# Fitting a nanobody to a methyltransferase domain

The nanobody covers a patch of strands and neighbouring loops, edged by a helix, on its target, a methyltransferase type 11 domain-containing protein. All structures and binding effects here are computed, not measured in a laboratory.

Target sequence: MSALVPRDEVVDTRVVTSEPFGMFEAMYAGAEAGGAEPPWDYGAPRPQFVEWAEAQDLSGGGRPALVIGCGYGADAEFLASLGFLTTAFDFAPTAIAGARRKHPDSQVNYLVADVLHLPREWQGVFDLVVESLTVQSMPPEQHPVAARNIAALVAPEGTLLVLATTREEDSEVKGPPWPLTRAELKEFVDGDLVMRRLERIEGGSWWRAELSRGRERPDASANQAASDP

Starting nanobody: QVQLQESGGGLVQPGSSLRLSCAASGFTFSDYVMAWVRQAPGKGPEWVSSIADSIGLSWYATSVKGRFSISRDNPSKTLYLQMNSLRPEDSAVYYCARLGRGPRPFAYDYRGQGTQVTVSS

Predicted starting complex, target first:
Amino acid sequence: MSALVPRDEVVDTRVVTSEPFGMFEAMYAGAEAGGAEPPWDYGAPRPQFVEWAEAQDLSGGGRPALVIGCGYGADAEFLASLGFLTTAFDFAPTAIAGARRKHPDSQVNYLVADVLHLPREWQGVFDLVVESLTVQSMPPEQHPVAARNIAALVAPEGTLLVLATTREEDSEVKGPPWPLTRAELKEFVDGDLVMRRLERIEGGSWWRAELSRGRERPDASANQAASDP
Amino acid sequence: QVQLQESGGGLVQPGSSLRLSCAASGFTFSDYVMAWVRQAPGKGPEWVSSIADSIGLSWYATSVKGRFSISRDNPSKTLYLQMNSLRPEDSAVYYCARLGRGPRPFAYDYRGQGTQVTVSS
Repeated sequence: MSALVPRDEVVDTRVVTSEPFGMFEAMYAGAEAGGAEPPWDYGAPRPQFVEWAEAQDLSGGGRPALVIGCGYGADAEFLASLGFLTTAFDFAPTAIAGARRKHPDSQVNYLVADVLHLPREWQGVFDLVVESLTVQSMPPEQHPVAARNIAALVAPEGTLLVLATTREEDSEVKGPPWPLTRAELKEFVDGDLVMRRLERIEGGSWWRAELSRGRERPDASANQAASDP
Repeated sequence: QVQLQESGGGLVQPGSSLRLSCAASGFTFSDYVMAWVRQAPGKGPEWVSSIADSIGLSWYATSVKGRFSISRDNPSKTLYLQMNSLRPEDSAVYYCARLGRGPRPFAYDYRGQGTQVTVSS
């Protein structure tokens, strides 16, 4: 597998209709040309994420973190501001170009990547993984593999935060987006990565799920506490 | 017993390069995020750069991005910092540090004795 640089500049052109580009692609392209920014990309971190972080007085402490589907990077910049060593990726090359332009001096590593084809060496690396609204942008048949790939990224004693809109188990949705059911949130459970909290928030219209991986003893010296004065 | 030992510092002129090394022992080196932290006289510690084991996962302070390059060699248990285009404000004691694991604190749990870098005309 080559590095996470784009291997092609594929634009998904639909010749079945008279509109070869979708609304999402057109809005990012317009923003890149100096037009209005996409309405789903607020330019600020998600309030549901900020609330969760503030409730526990979250601090990065130099730990690696990953933002999935980062768009223009507001959530990733928020994590970096808390002291996390932050990586952020999006499938859309235009979103990453925009994030780099909006944050030219940022410490965040912004990458073009596909959640379905992540580097194996990323497994177990990130102390905090944030998935916000990205799995739901994919067809439901891809949700299980996306959830498993995301879960695999979480380090020992690490945390996964999932933000998604809600869907009832028996509802039919023609997407995109395909909001997540409670059963689909359980697909993020993987081995010793277990659900710690699952909340319906915003009057029941959002899921906020917190998962954590079990404690491990990586070596005997870890019990001796920090030695830095 | 965890040990970290830095070397490669020195007195150099502005624009020079130096390569710092850190020899690690007493732990499974490849399991840890490693970092360089520097401290100038009369100032607090300043994080410089960190590296995880994975390709493409390294981070730099804004003040050194583009000039410094962090690397590691897991078989030899050695951490490196290539410092190019050195400036007088880079003068400091440079410490190799290991990111701690466990519930809390999450800060560095071990560092070495440091190596002095002095950039002066």

Numbering runs sequentially along each chain, without an antibody scheme. The covered surface includes target P64, L85 and T86 in strands, G62 and R63 in a loop, and W122 in the helix. Each trial is compared with the parent sequence, the best design so far.

## CDR3 and CDR2 across the patch

Trial 1. What is the expected effect of P105→R with A107→G on binding?

Prediction: Enhanced binding, and both mutations are kept. In CDR3, A107 only grazes target G61, whereas G107 forms a backbone-to-backbone hydrogen bond with it. Position 105 has no steady contact either way. The pose shifts, bringing framework W47 against target Q107 and framework T62 against target D105. Glycine's flexibility may allow the new bond, but neither mutation is tested alone.

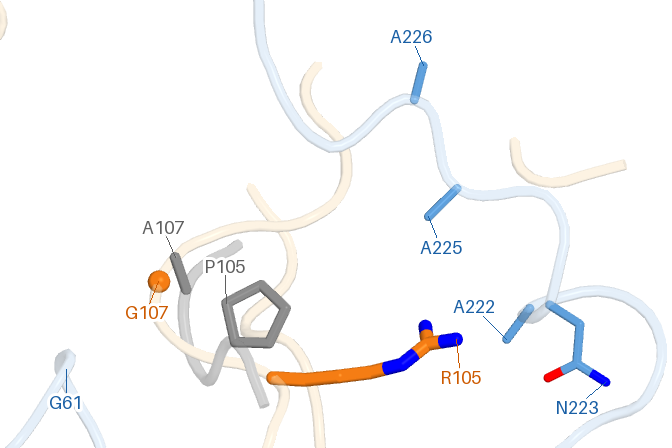
P105→R and A107→G, old side chains gray and new ones orange, with target G61, A222 and N223 in blue. Here and below, any dashes link polar atoms that lie close in one sampled model; the text follows the consensus of the predictions, so the two can differ.

Trial 2. Is the S50→F, W59→Q variant better, worse or a tie?

Prediction: Far worse. In the parent's CDR2, both residues rest on target L85, and W59 also lies against target T86 and hydrogen-bonds to its backbone. The variant cannot be placed reliably, so crowding at 50 and loss of the aromatic surface at 59 are only possible causes.

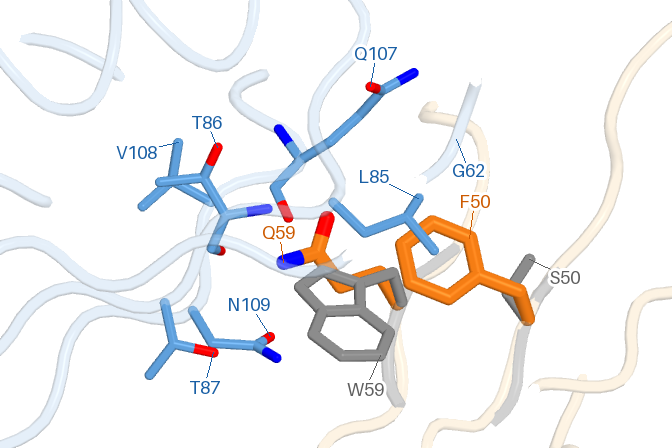
S50→F and W59→Q laid onto the parent's pose, with target L85, T86 and N109.

Trial 3. Does S54→G compromise binding?

Prediction: No, it strengthens it, and G54 joins the parent sequence. In CDR2, S54 has no steady contact, and glycine merely brushes target E121. As the pose shifts, binder I55 gains a backbone hydrogen bond to target W122 and binder L57 meets target V125, while the framework packing from trial 1 is lost. A more pliable loop may help these neighbours settle.

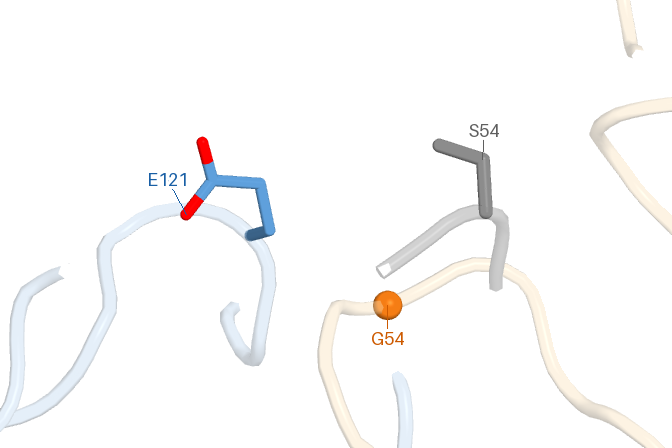
S54→G near target E121, with the old binder laid onto the new pose.

Trial 4. How should L57→V with L99→Y affect binding?

Prediction: It is greatly diminished. L57 in CDR2 touches the hydrophobic target residues W122, V125 and F126, but the shorter valine misses W122. In CDR3, L99 lies against target G62 and R63, and tyrosine trades R63 for target L85. The pose moves, and binder W47 regains target Q107. Either mutation could explain the decline.

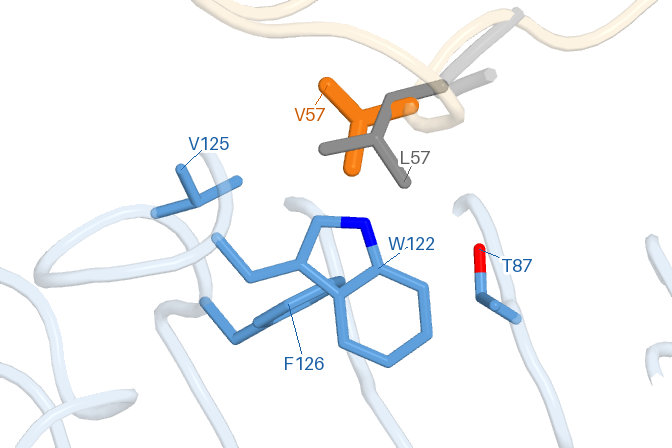
L57→V with target W122, V125 and F126.

Trial 5. Which tag fits W59→S: better, worse or tie?

Prediction: Far worse. Binder W59 covers target L85 and T86 and hydrogen-bonds to the T86 backbone, while the serine variant has no dependable pose. This single mutation isolates position 59, suggesting that a small hydroxyl side chain cannot replace tryptophan's broad ring.

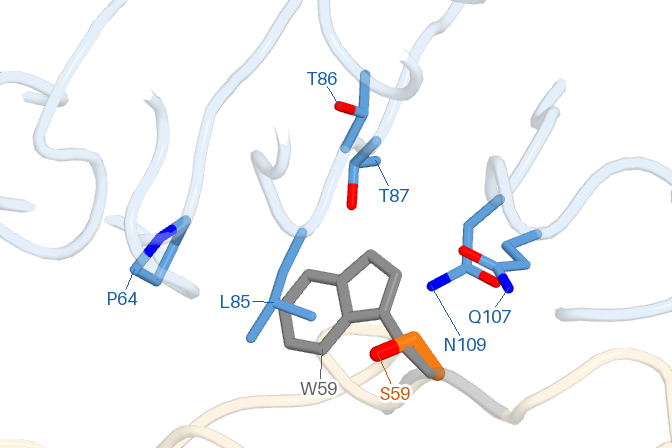
W59→S laid onto the parent's pose, with target P64, L85 and T86.

## Along CDR3

Trial 6. Does R105→P with G107→A compromise binding?

Prediction: Yes, binding is compromised. Reversing trial 1 shifts the pose and removes binder G107's light touch on target G61, leaving neither position with a steady contact. It also removes binder R105's positive charge from beside target R63, but any relief from repulsion appears to be outweighed.

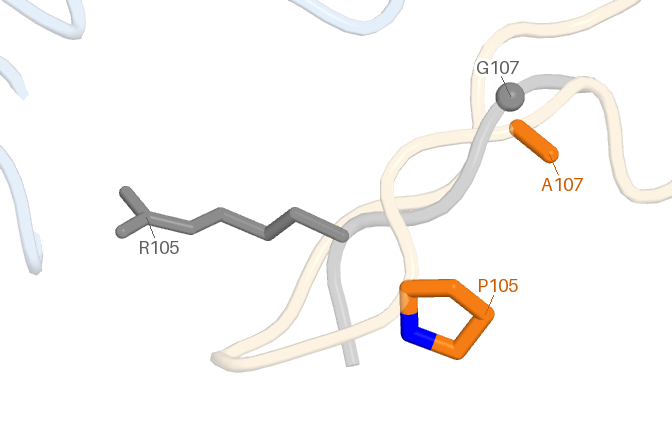
R105→P and G107→A, with the old binder laid onto the new pose.

Trial 7. What effect is expected from R101→H?

Prediction: Diminished binding. Binder R101 forms a salt bridge with target E216, while histidine finds no steady partner. Being shorter and mostly uncharged, it probably cannot sustain that pairing.

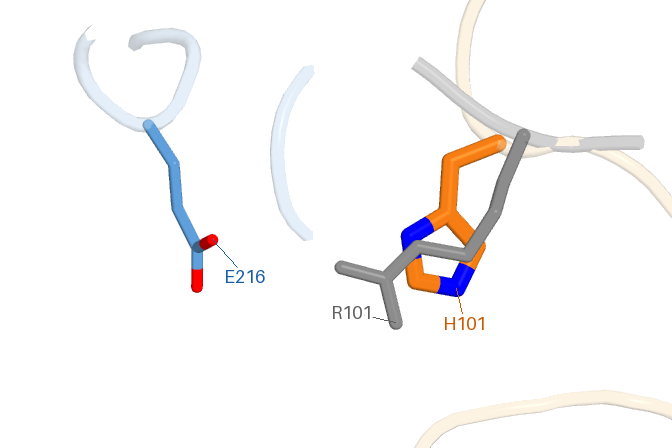
R101→H with target E216.

Trial 8. Is G100→A with F106→G better, worse or a tie?

Prediction: Better, and both mutations carry forward. Binder position 100 has no steady contact before or after. Neither does F106 in this parent, while G106 lightly touches target G61 and R63. The pose shifts, and binder G107 recovers its backbone hydrogen bond with target G61. Removing an idle ring may let the loop approach, though alanine could also contribute.

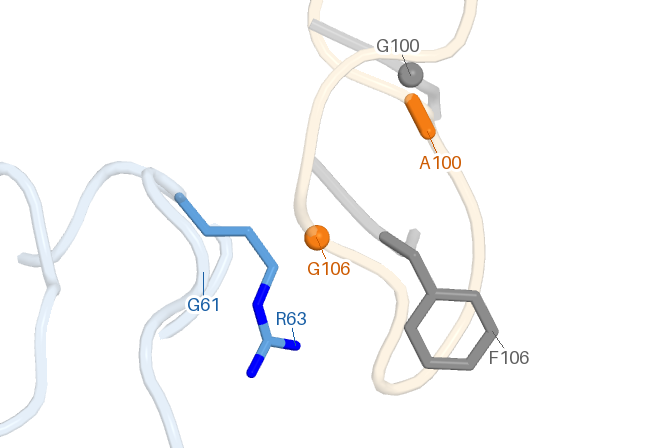
G100→A and F106→G with target G61 and R63.

Trial 9. Does P103→I compromise binding?

Prediction: Yes, severely. Binder P103 rests on target E157, whereas isoleucine meets target L58, F84, D127 and T159 in a shifted pose. Binder R101 gains a hydrogen bond to the target V125 backbone and a salt bridge with target D127, and binder R105 pairs with target E157. However, binder S50 loses target L85, and binder G107 loses its bond to target G61. Those contacts, or the loop shape that proline imposes, may matter more than the gains.

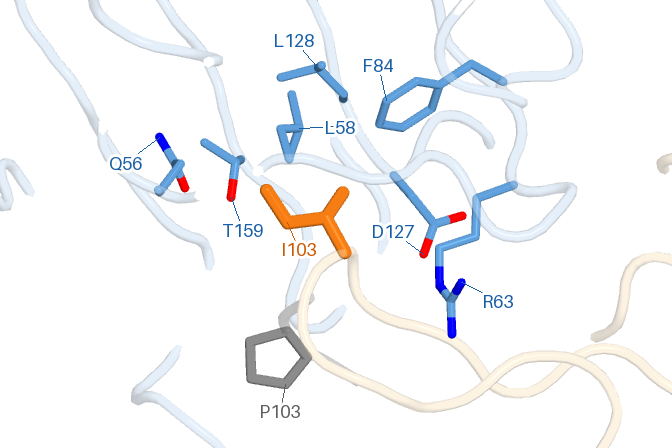
P103→I with target L58, F84, D127 and T159, the old binder laid onto the new pose.

## CDR2 and its surroundings

Trial 10. What should S50→Q do to binding?

Prediction: Diminish it greatly. Binder S50 sits against target L85, and the glutamine variant yields no reliable pose. A longer polar side chain may not fit beside that leucine.

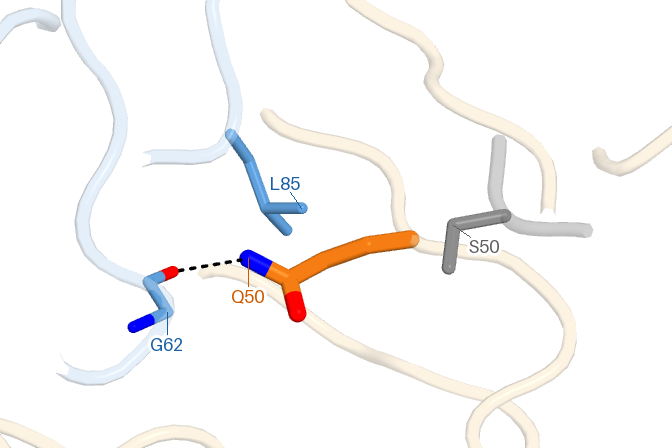
S50→Q with target G62 and L85.

Trial 11. Does S50→G come out better, worse or tied?

Prediction: Worse. Glycine gives up the contact with target L85, although the shifted pose adds a backbone hydrogen bond from binder G56 to target N109. Taken with trial 10, this suggests that position 50 suits a small side chain rather than a long one or none.

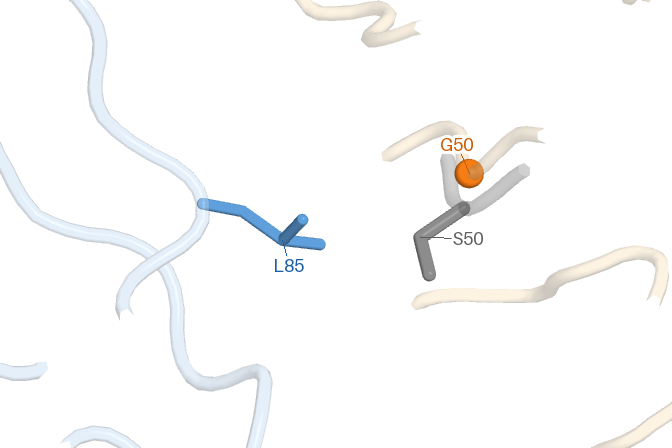
S50→G with target L85.

Trial 12. Is binding compromised by G54→H with L99→Y?

Prediction: Yes, severely. Histidine at 54 only skims target E121, as glycine does. The pose moves, and Y99 in CDR3 again keeps target G62 while exchanging target R63 for L85. Both variants containing Y99 fare badly, which casts suspicion on the bulky tyrosine without isolating it.

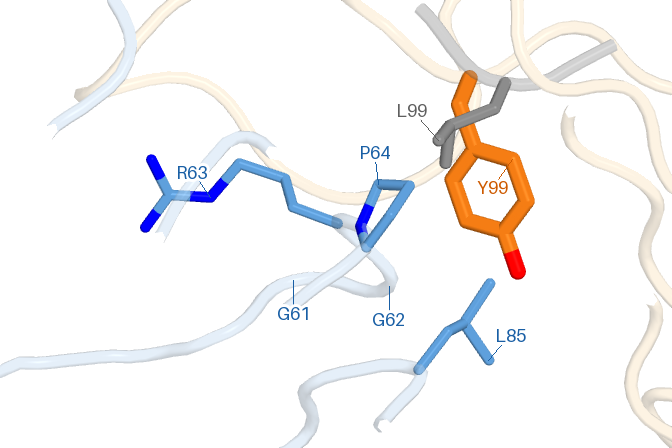
L99→Y with target G62, R63 and L85.

Trial 13. What is the expected effect of I55→G?

Prediction: Enhanced binding, and G55 enters the parent sequence. Binder I55's backbone hydrogen bond to target W122 disappears, and glycine makes no steady contact. In the shifted pose, binder T62 settles against target D105 while binder L57 leaves target V125. These contacts do not clearly explain the gain.

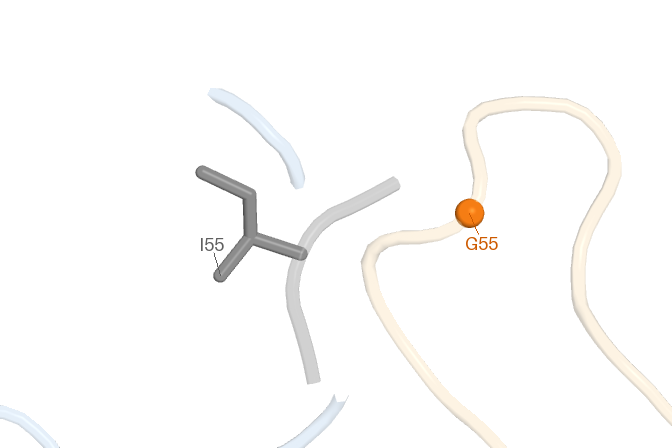
I55→G, with the old binder laid onto the new pose.

Trial 14. Better, worse or tie for A52→Y with W59→Y?

Prediction: Far worse. Binder A52 just reaches target V125, while W59 spans target P64, L85 and T86 and bonds to the T86 backbone. The variant has no trustworthy pose. Tyrosine may be too large at 52, a poor substitute for tryptophan at 59, or both.

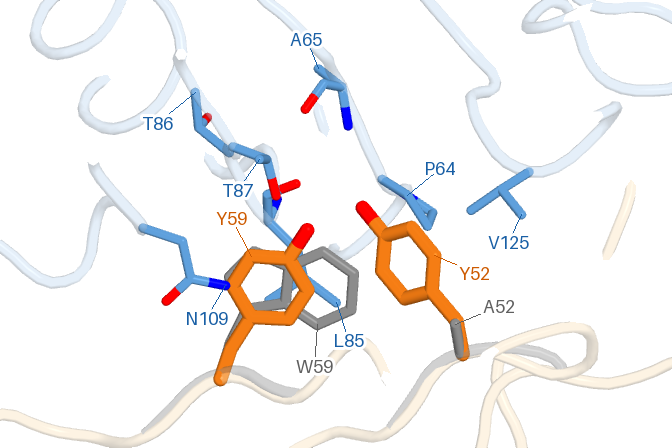
A52→Y and W59→Y laid onto the parent's pose, with target P64, L85, T86 and V125.

## CDR1 and the interface rim

Trial 15. Does T28→N compromise binding?

Prediction: No, binding is about the same, and the parent sequence stays. T28 in CDR1 grazes target S221 and Q224, while asparagine has no steady contact. The pose shifts and binder T62 loses its packing against target D105, apparently at little cost.

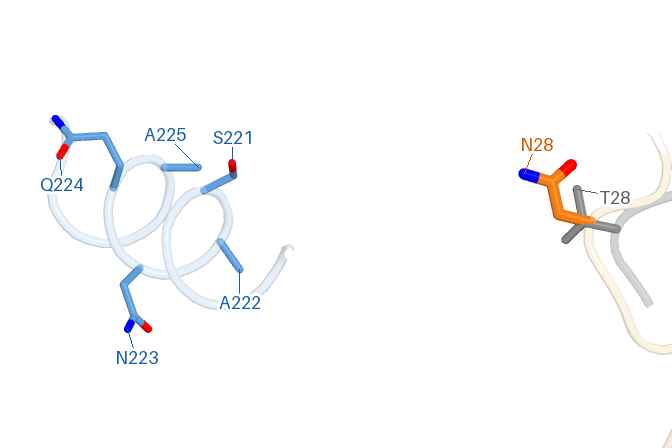
T28→N with target S221 and Q224.

Trial 16. How is G26→V expected to affect binding?

Prediction: No appreciable effect, so G26 stays. The pose moves, but neither residue at this CDR1 position steadily touches the target, which may be why the extra bulk is tolerated.

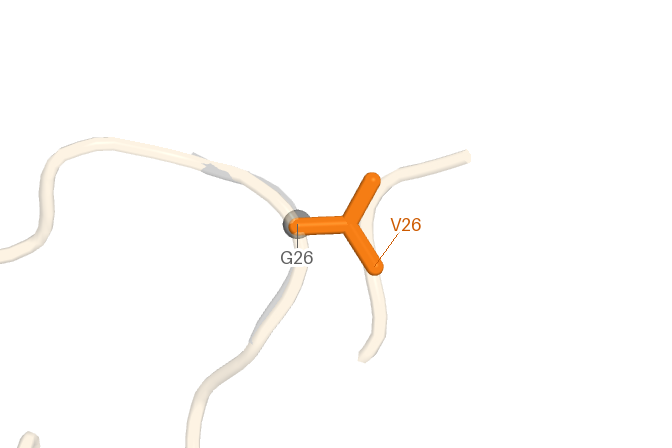
G26→V, with the old binder laid onto the new pose.

Trial 17. Is A52→S with R101→F better, worse or a tie?

Prediction: Far worse. Serine at 52 in CDR2 brushes target V125, as alanine does. R101 in CDR3 has no steady contact in this parent, while phenylalanine lies against target P156. With the pose shifted, binder W59 gains a hydrogen bond to the target L85 backbone, and binder T62 stops packing against target D105. The contacts do not explain so large a drop, and neither mutation can be singled out.

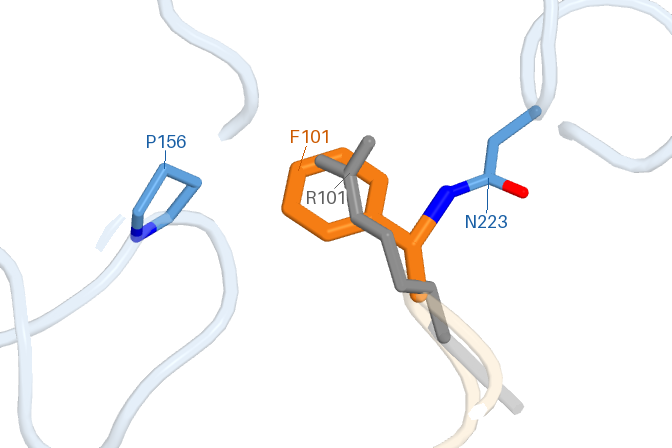
R101→F with target P156 and N223.

## The whole interface

The best design comes from trial 13 and carries S54→G, I55→G, G100→A, P105→R, F106→G and A107→G. It is predicted to bind far better than the start, with a confidently modelled interface.

Final nanobody: QVQLQESGGGLVQPGSSLRLSCAASGFTFSDYVMAWVRQAPGKGPEWVSSIADGGGLSWYATSVKGRFSISRDNPSKTLYLQMNSLRPEDSAVYYCARLARGPRRGGYDYRGQGTQVTVSS

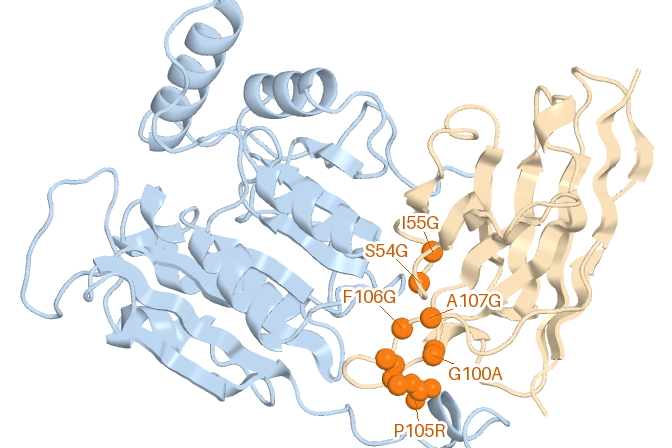
The final complex, target pale blue and binder pale orange, with side chains that differ from the start as orange spheres.

Over the target's strands, the predictions favor tryptophan at binder position 59, covering target P64, L85 and T86 and hydrogen-bonding to the T86 backbone, with a small serine at 50 against target L85. Binder V33, W47, S58, T62 and R104 add contacts that no trial tests directly.

On either side, they favor binder L57 against target W122 and F126, and binder L99 against target G62 and R63, although both leucines are changed only in paired mutations. Proline is preferred to isoleucine at binder 103, beside target E157. Glycine suits binder 54 and 55 and, as part of paired mutations, 106 and 107, where the CDR3 backbone meets target G61.

The predictions disfavor enlarging or removing the side chain at binder 50 and replacing W59 or R101, and every variant with tyrosine at 99 fares badly. They also warn against adding contacts at the expense of those with target L85 and G61.